Scientist: The target is a flavodoxin-like domain-containing protein from Megamonas: MSNTLIVYYSHSGNTRKMAKIIAEQLHADCLEIISQKPYPQAYNAVVNQAKHEISQNYQPDIKDIQIDLNKYSTIFIGSPNWWSTIAPPILTFIMQNQNHLINKEVIPFCTHGGGGFGHIPQDIKKLCPQSKILTGLASYDNTASNTDIHKWLTKINIL

The starting design is a 69-residue minibinder: DIDLNLSDEELLRYVESSADRYEVVRELARRRGIDEDDEEFKFLARKASSLGGYDAEKFLRRFAYGDFE

Here is the predicted structure of the unmutated complex.
């Protein structure tokens, strides 16, 4: 039984890999956010579509969430770093569920191509001003490791 | 001197030249809040300078735009 939920969006699989490692170490439930219309697979196409969507604060439709968020006191929110911020499907998730994040621990995590977290923790704090934002972890590309994640989770007193 | 009004995409076109590469790294980092004195900047600059022009552009494009694969 877990009071922790790992929420994430993943385009290429990097963020999903990191999310699954976190979930395995915590025995936590996972919720993958899925956009109704998938992003294109071609690199330049997804890069440009994300740029346009982010510049407009666009909230793409996401598939219905079948999990009762009120059952969890700790929520990890994972996203690839897209243009130094969260991917738009994660924006949709947060905006649709702000009332369910009040007074919860929220822990950002991301995968990135070298830019680290960008503004992700600050952006999540702005979107969830009544949440306690714990220290997150940014992982380069597909290199998330059990050891680094275990050390992080121990340091923030989740393990 | 690199034109500071250039977009990230336009700046990346200068990366093939090793002479311009440091200035491109500095400006891309500045736009993202990374100062020249930061260890992160020093890593970016060293990594970019160690690569051939094609590989340096690919590396910096991933830095600039994020985890898209």
């Amino acid at each position: 039984m877990s009071n922790t939920l790992i929420v994430y969006y993943s385009h290429s699989g990097n963020t999903r890999k990191m999310a699954k490692i976190i979930a395995e170490q915590l025995h936590a439930d996972c919720l993958e956010i899925i956009s109704q219309k998938p992003y294109p697979q071609a690199y330049n196409a997804v890069v440009n579509q994300a740029k346009h969507e982010i510049s407009q604060n666009y909230q793409p439709d996401i598939k219905d969430i079948q999990i009762d968020l009120n059952k969890y006191s700790t929520i990890f929110i994972g996203s690839p770093n897209w243009w130094s911020t969260i991917a738009p499907p994660i924006l949709t998730f947060i905006m649709q569920n702000q009332n369910h994040l009040i007074n919860k621990e929220v822990i950002p995590f991301c995968t990135h191509g070298g830019g680290g977290f960008g503004h992700i923790p600050q952006d999540i704090k702005k979107l969830c001003p009544q949440s306690k934002i714990l220290t997150g972890l940014a992982s380069y590309d597909n290199t998330a490791s059990n050891t680094d994640i275990h050390k992080w989770l121990t340091k923030i007193n989740i393990l | 001197d690199i034109d500071l009004n250039l977009s990230d995409e336009e700046l990346l076109r200068y990366v093939e030249s090793s002479a311009d590469r440091y200035e491109v790294v500095r400006e891309l980092a500045r736009r993202r809040g990374i100062d020249e004195d930061d260890e992160e900047f020093k890593f970016l600059a060293r990594k970019a300078s160690s690569l051939g022009g094609y590989d340096a552009e690919k590396f910096l494009r991933r830095f600039a735009y994020g985890d898209f694969e």

Where do they meet?

Colleague: The binder's fourth helix and tail lie across the target's aromatic Y43, W82 and W83, a polar patch around N14 and T111, and the glycine loop G113 to G116. All structures and outcomes here are computed, and none has been checked by experiment.

Scientist: Take R32Q, R61Q, R62Q and F68A. Binder R32 grazes target S84, R61 meets Y43, and R62 touches G113 and forms a salt bridge with D141. F68 nestles among Y43, V46, V47, A50, W82 and W83.

Colleague: This candidate comes out behind the start, with no reliable placement. Losing a buried ring and a salt bridge could both hurt.

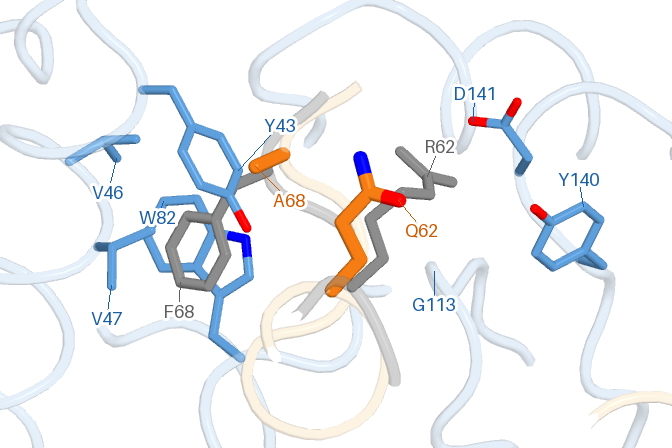
F68A and R62Q near target Y43, W82 and D141, with old side chains gray, new ones orange and target residues blue. The close-ups each come from a single predicted structure, whose polar contacts are dashed; a bond that most other predictions lack is treated as absent in the text.

Scientist: What about Y65V and E69N? Binder Y65 rests on target V47 and W83, with a backbone hydrogen bond to W83. E69 brushes S12, N14 and Y43.

Colleague: Predicted binding is essentially unchanged, so the start remains the incumbent. V65 keeps those contacts, suggesting the ring is dispensable. N69 touches target Y43 and makes backbone hydrogen bonds to S12 and N14.

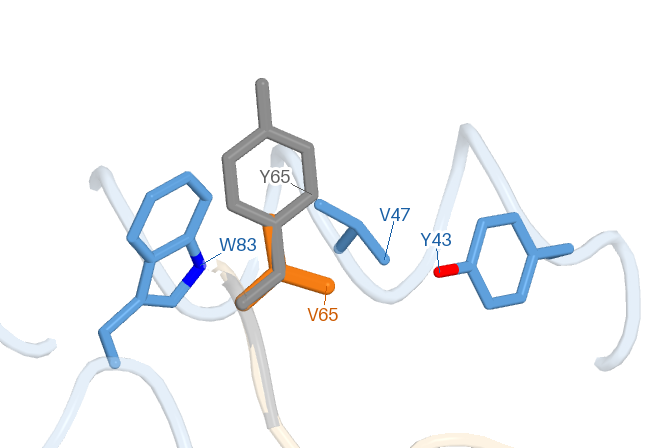
Y65V beside target Y43, V47 and W83.

Scientist: And F63N with D67H? Binder F63 covers target G114 and G115. D67 sits against P80 and H112 and hydrogen-bonds to N14 and T111, with backbone-mediated bonds to N81 and W82.

Colleague: The pair is predicted to weaken binding, and the placement is uncertain. Histidine may fit poorly where the compact carboxylate accepts hydrogen bonds, though N63 could contribute.

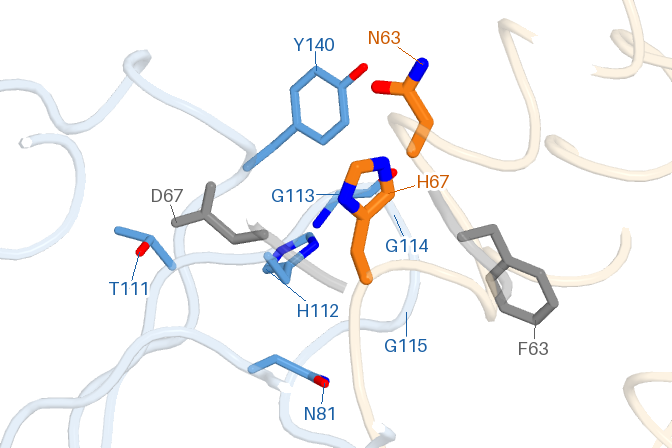
D67H and F63N, overlaid on the earlier pose, near target T111, H112 and G114.

Scientist: How about D1M, E40R, Y65H and D67V? Binder D1 has no steady partner and E40 skims target G114 and G115. Y65 lies on W83, and D67 bonds to N14 and T111.

Colleague: It is a poorer predicted binder, without a dependable pose. Valine cannot make aspartate's side-chain hydrogen bonds, which is one possible cause.

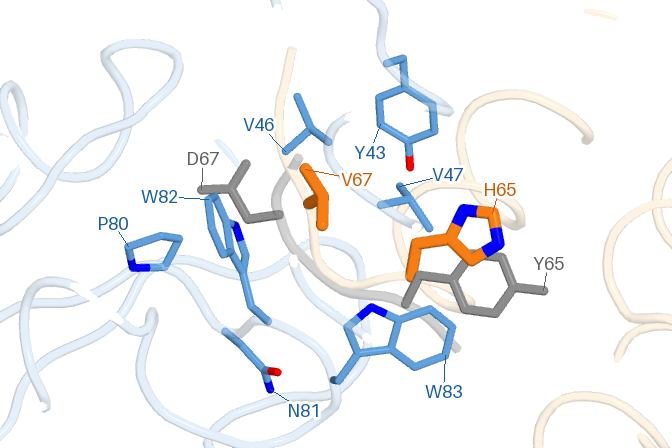
D67V and Y65H near target V47, P80 and W83.

Scientist: Consider E40D and R61K, where binder E40 skims the target's glycine loop and R61 leans on Y43.

Colleague: That comes out ahead in the prediction and becomes the incumbent. K61 still meets target Y43, while D40 has no steady contact. Elsewhere, binder E9 gains a salt bridge with target K51 and touches W83, which may explain the gain, though neither substitution can be singled out.

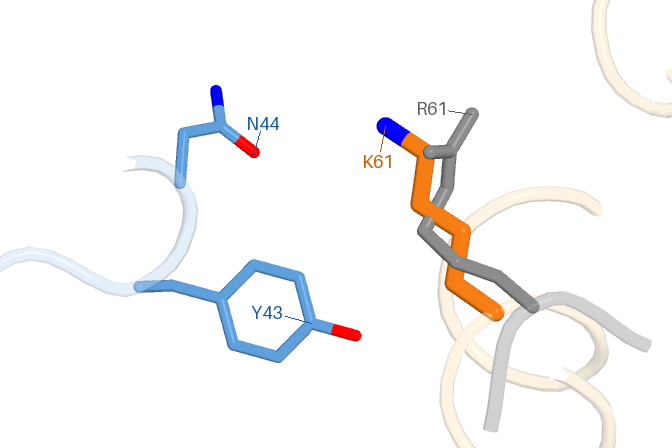
R61K beside target Y43 and N44.

Scientist: Then E9S, K61F, F63H and D67N? Binder E9 pairs with target K51, and K61 meets Y43. F63 covers the glycines, now with a backbone bond to G113, and D67's bonds now include S12.

Colleague: The predicted effect is strongly negative, and no trustworthy pose emerges. Removing both carboxylates plausibly costs the salt bridge and weakens the hydrogen-bond network.

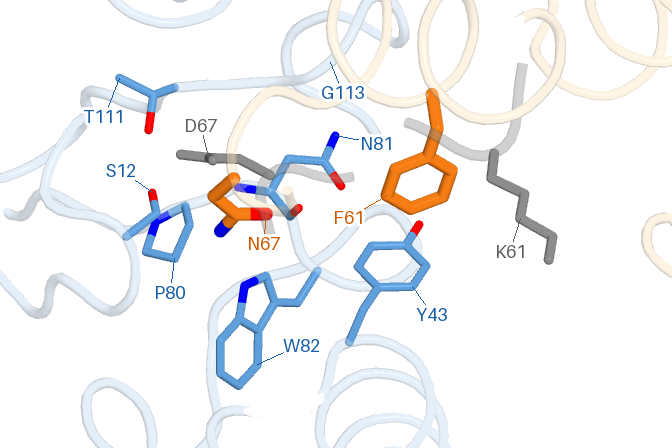
D67N and K61F, overlaid on the earlier pose, near target S12, Y43 and T111.

Scientist: What of K61H, Y65F, F68V and E69M? Binder K61 and E69 touch target Y43, Y65 lies on V47 and W83, and F68 fills the hydrophobic pocket.

Colleague: It falls far behind in the prediction, with its position unresolved. Valine probably underfills the pocket, but the substitutions cannot be separated.

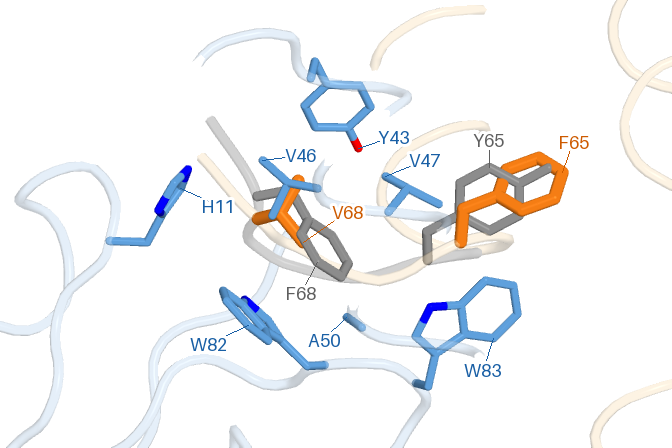
F68V and Y65F near target Y43, W82 and W83.

Scientist: Take K61I, F63Y, Y65H and E69D. Binder K61 and E69 meet target Y43, F63 the glycine loop, and Y65 V47 and W83.

Colleague: These are predicted to impair binding greatly. With no credible pose, there are no contacts to explain why.

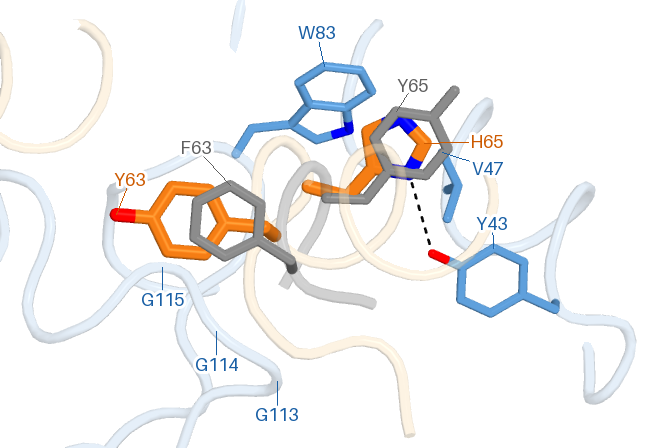
Y65H and F63Y near target V47, W83 and G114.

Scientist: And K61Q with E69S, both replacing binder residues that touch target Y43?

Colleague: The predicted effect is negative, and the binder shifts. S69 hydrogen-bonds to target S12, N14, H112 and D141, and binder F43, L44 and K47 reach G114 or Y140. However, Q61 loses its contact, E9 leaves target K51 and W83, and F63 loses its bond to G113. The new contacts apparently do not repay those losses.

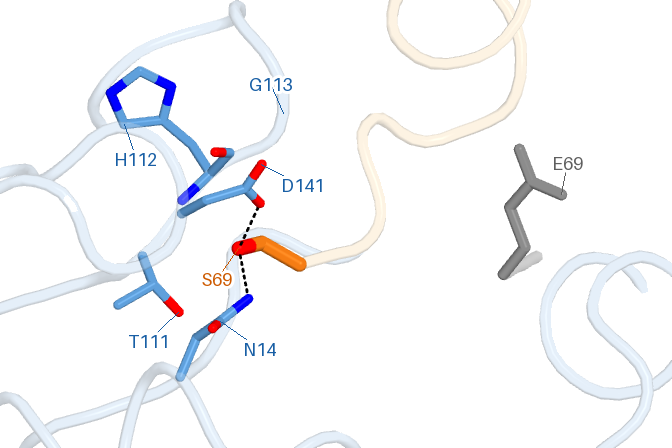
E69S near target N14, H112 and D141, with the old binder overlaid on the new pose.

Scientist: What about I34S, R62Q, F68I and E69D? Binder I34 grazes target G114, R62 pairs with D141, F68 occupies the pocket and E69 meets Y43.

Colleague: That is a much poorer predicted binder, with no settled pose. Isoleucine is hydrophobic but may not replace a flat ring among aromatics, and glutamine lacks the charge for the salt bridge.

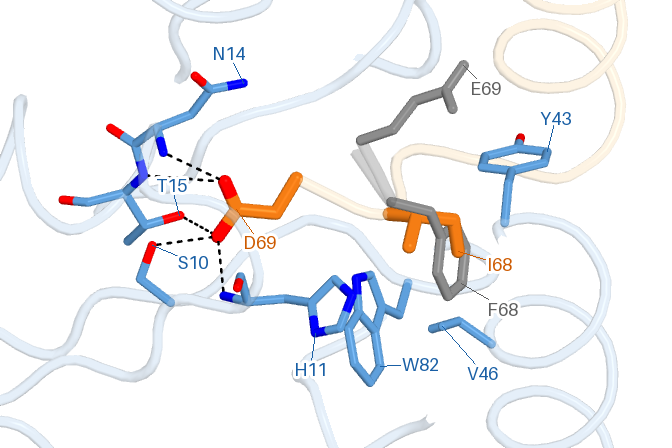
F68I and E69D near target N14, Y43 and W82.

Scientist: And F68P with E69D, again changing the binder's pocket residue and its neighbor on target Y43?

Colleague: Predicted binding weakens sharply, and the placement is unreliable. Proline removes the aromatic ring and constrains the backbone, so it may distort the tail.

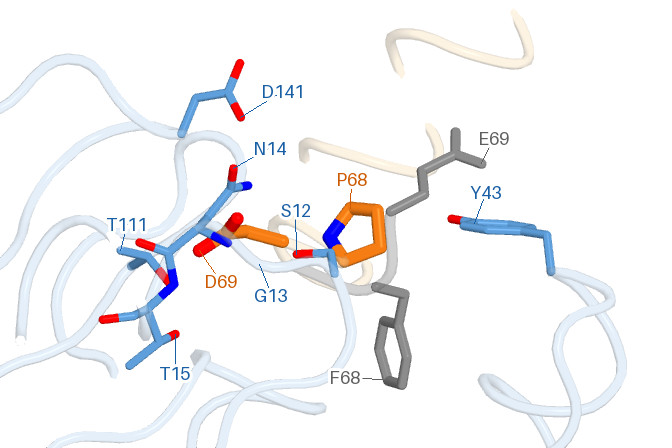
E69D and F68P, overlaid on the earlier pose, near target S12, N14 and Y43.

Scientist: How about F63V with E69D? Binder F63 covers target G114 and G115 and bonds to G113, while E69 touches Y43.

Colleague: This pair is predicted to strengthen binding and becomes the incumbent. V63 touches target G114, and D69 keeps Y43. Binder R32 and L44 reach G115 and G114 respectively, though R62 loses its salt bridge. A smaller residue may let the helices approach the glycine loop. Since E69D is tolerated here, F68P looks the likelier cause of the previous loss.

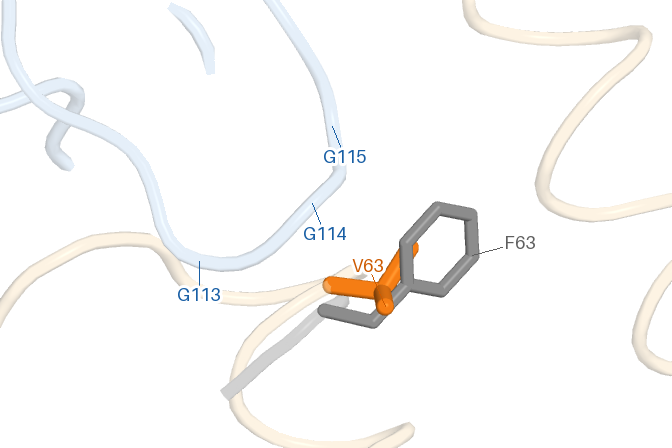
F63V beside target G113, G114 and G115.

Scientist: Consider E23L, D35S, L44M and A64V. Of those binder residues, only L44 has a steady partner, target G114.

Colleague: The predicted effect is positive, making this the incumbent. V64 reaches target W83, M44 only skims the glycines, and L23 and S35 make no steady contact. Binder R32 gains a hydrogen bond to target S84, F59 meets G114, and R62 regains D141. Extra hydrophobic contact with the tryptophan may help, but it is not isolated.

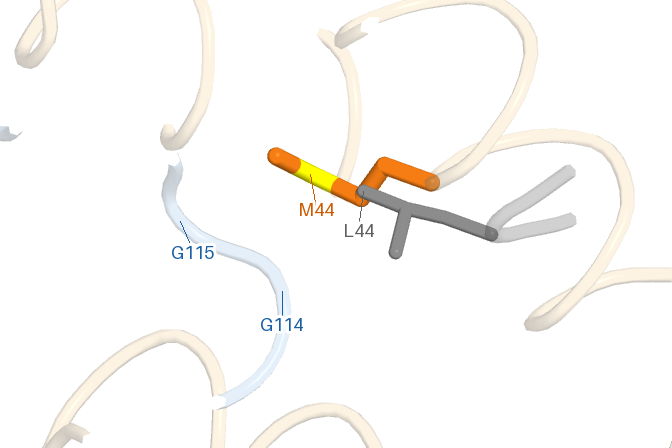
L44M beside target G114 and G115.

Scientist: Then R31N and F43Q? Binder R31 brushes target H119, and binder F43 rests against Y140.

Colleague: It comes out far behind in the prediction. Neither new residue holds a contact, binder R32 loses target S84 and G115, and F59 loses G114. Giving up the aromatic pairing may loosen this whole flank.

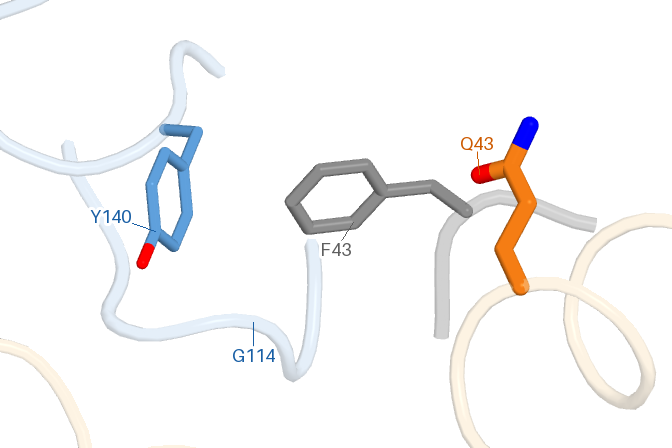
F43Q near target G114 and Y140.

Scientist: What of F43M, M44D, V63Y and D67I? Binder F43 meets target Y140, M44 skims the glycines, V63 touches G114, and D67 bonds to N14 and T111.

Colleague: They are predicted to impair binding severely. D44 hydrogen-bonds to target Y140, Y63 to the G114 backbone, and D69 through its backbone to S12. But M43 loses Y140, binder F59 and V64 lose G114 and W83, and I67 keeps the backbone bonds while losing those to N14 and T111. The losses seem to outweigh the gains.

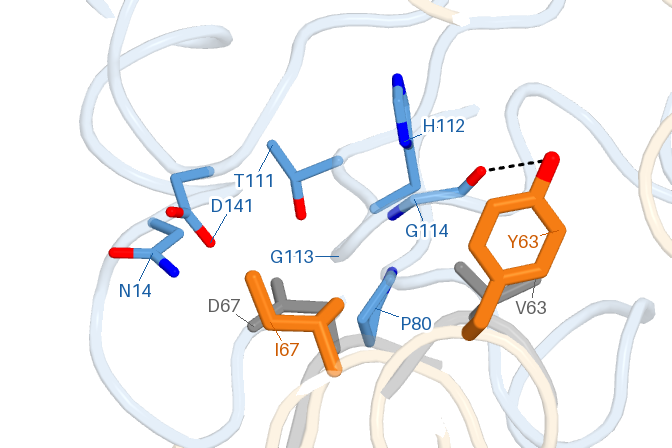
D67I and V63Y near target N14, T111 and G114.

Scientist: And E9D, F59Y, R62Y and V63M? Binder E9 pairs with target K51, F59 touches G114 and Y140, R62 pairs with D141, and V63 meets G114.

Colleague: Predicted binding is far weaker, with no convincing pose. Tyrosine cannot form R62's salt bridge, and the shorter aspartate may not reach K51, so both charge pairs are at risk.

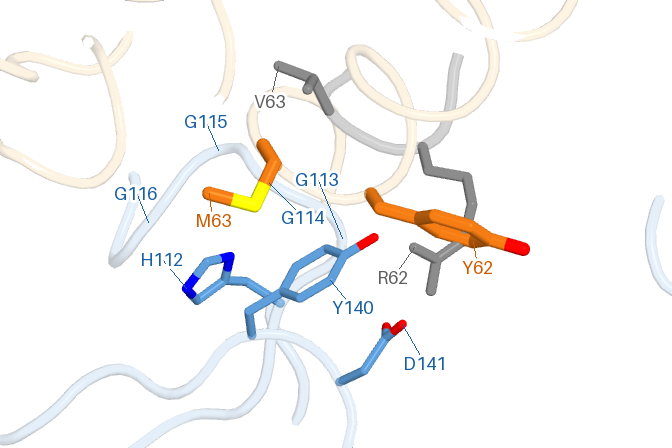
R62Y and V63M, overlaid on the earlier pose, near target G114, Y140 and D141.

Scientist: Which design is best overall?

Colleague: The one carrying E23L, D35S, E40D, L44M, R61K, F63V, A64V and E69D. It is a far better predicted binder than the start, with a confidently modelled interface: DIDLNLSDEELLRYVESSADRYLVVRELARRRGISEDDEDFKFMARKASSLGGYDAEKFLKRVVYGDFD

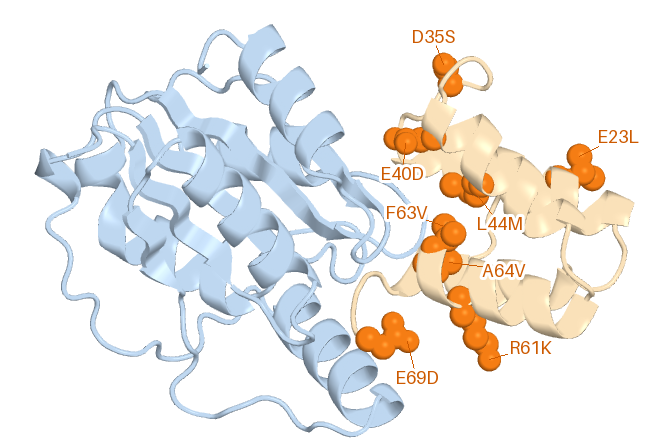
The final complex, with target pale blue, binder pale orange and side chains that differ from the start as orange spheres.

Scientist: So what does this target want?

Colleague: The predictions favor an aromatic F68 in the pocket lined by target Y43, W82 and W83, and a compact, acidic D67 bonding to N14 and T111. Around those, they favor hydrophobic contact with W83 from binder positions 64 and 65, a small V63 against the glycine loop, and aromatic F43 and F59 on Y140. Binder E9 and R62 supply charges opposite target K51 and D141, and R32 bonds to S84.

Avoid shrinking F68, replacing D67 or removing F43's ring, and do not count on added hydrogen bonds to offset lost packing. Every candidate that changes one of those residues falls behind in the prediction, though always alongside other substitutions, so their individual importance remains an inference.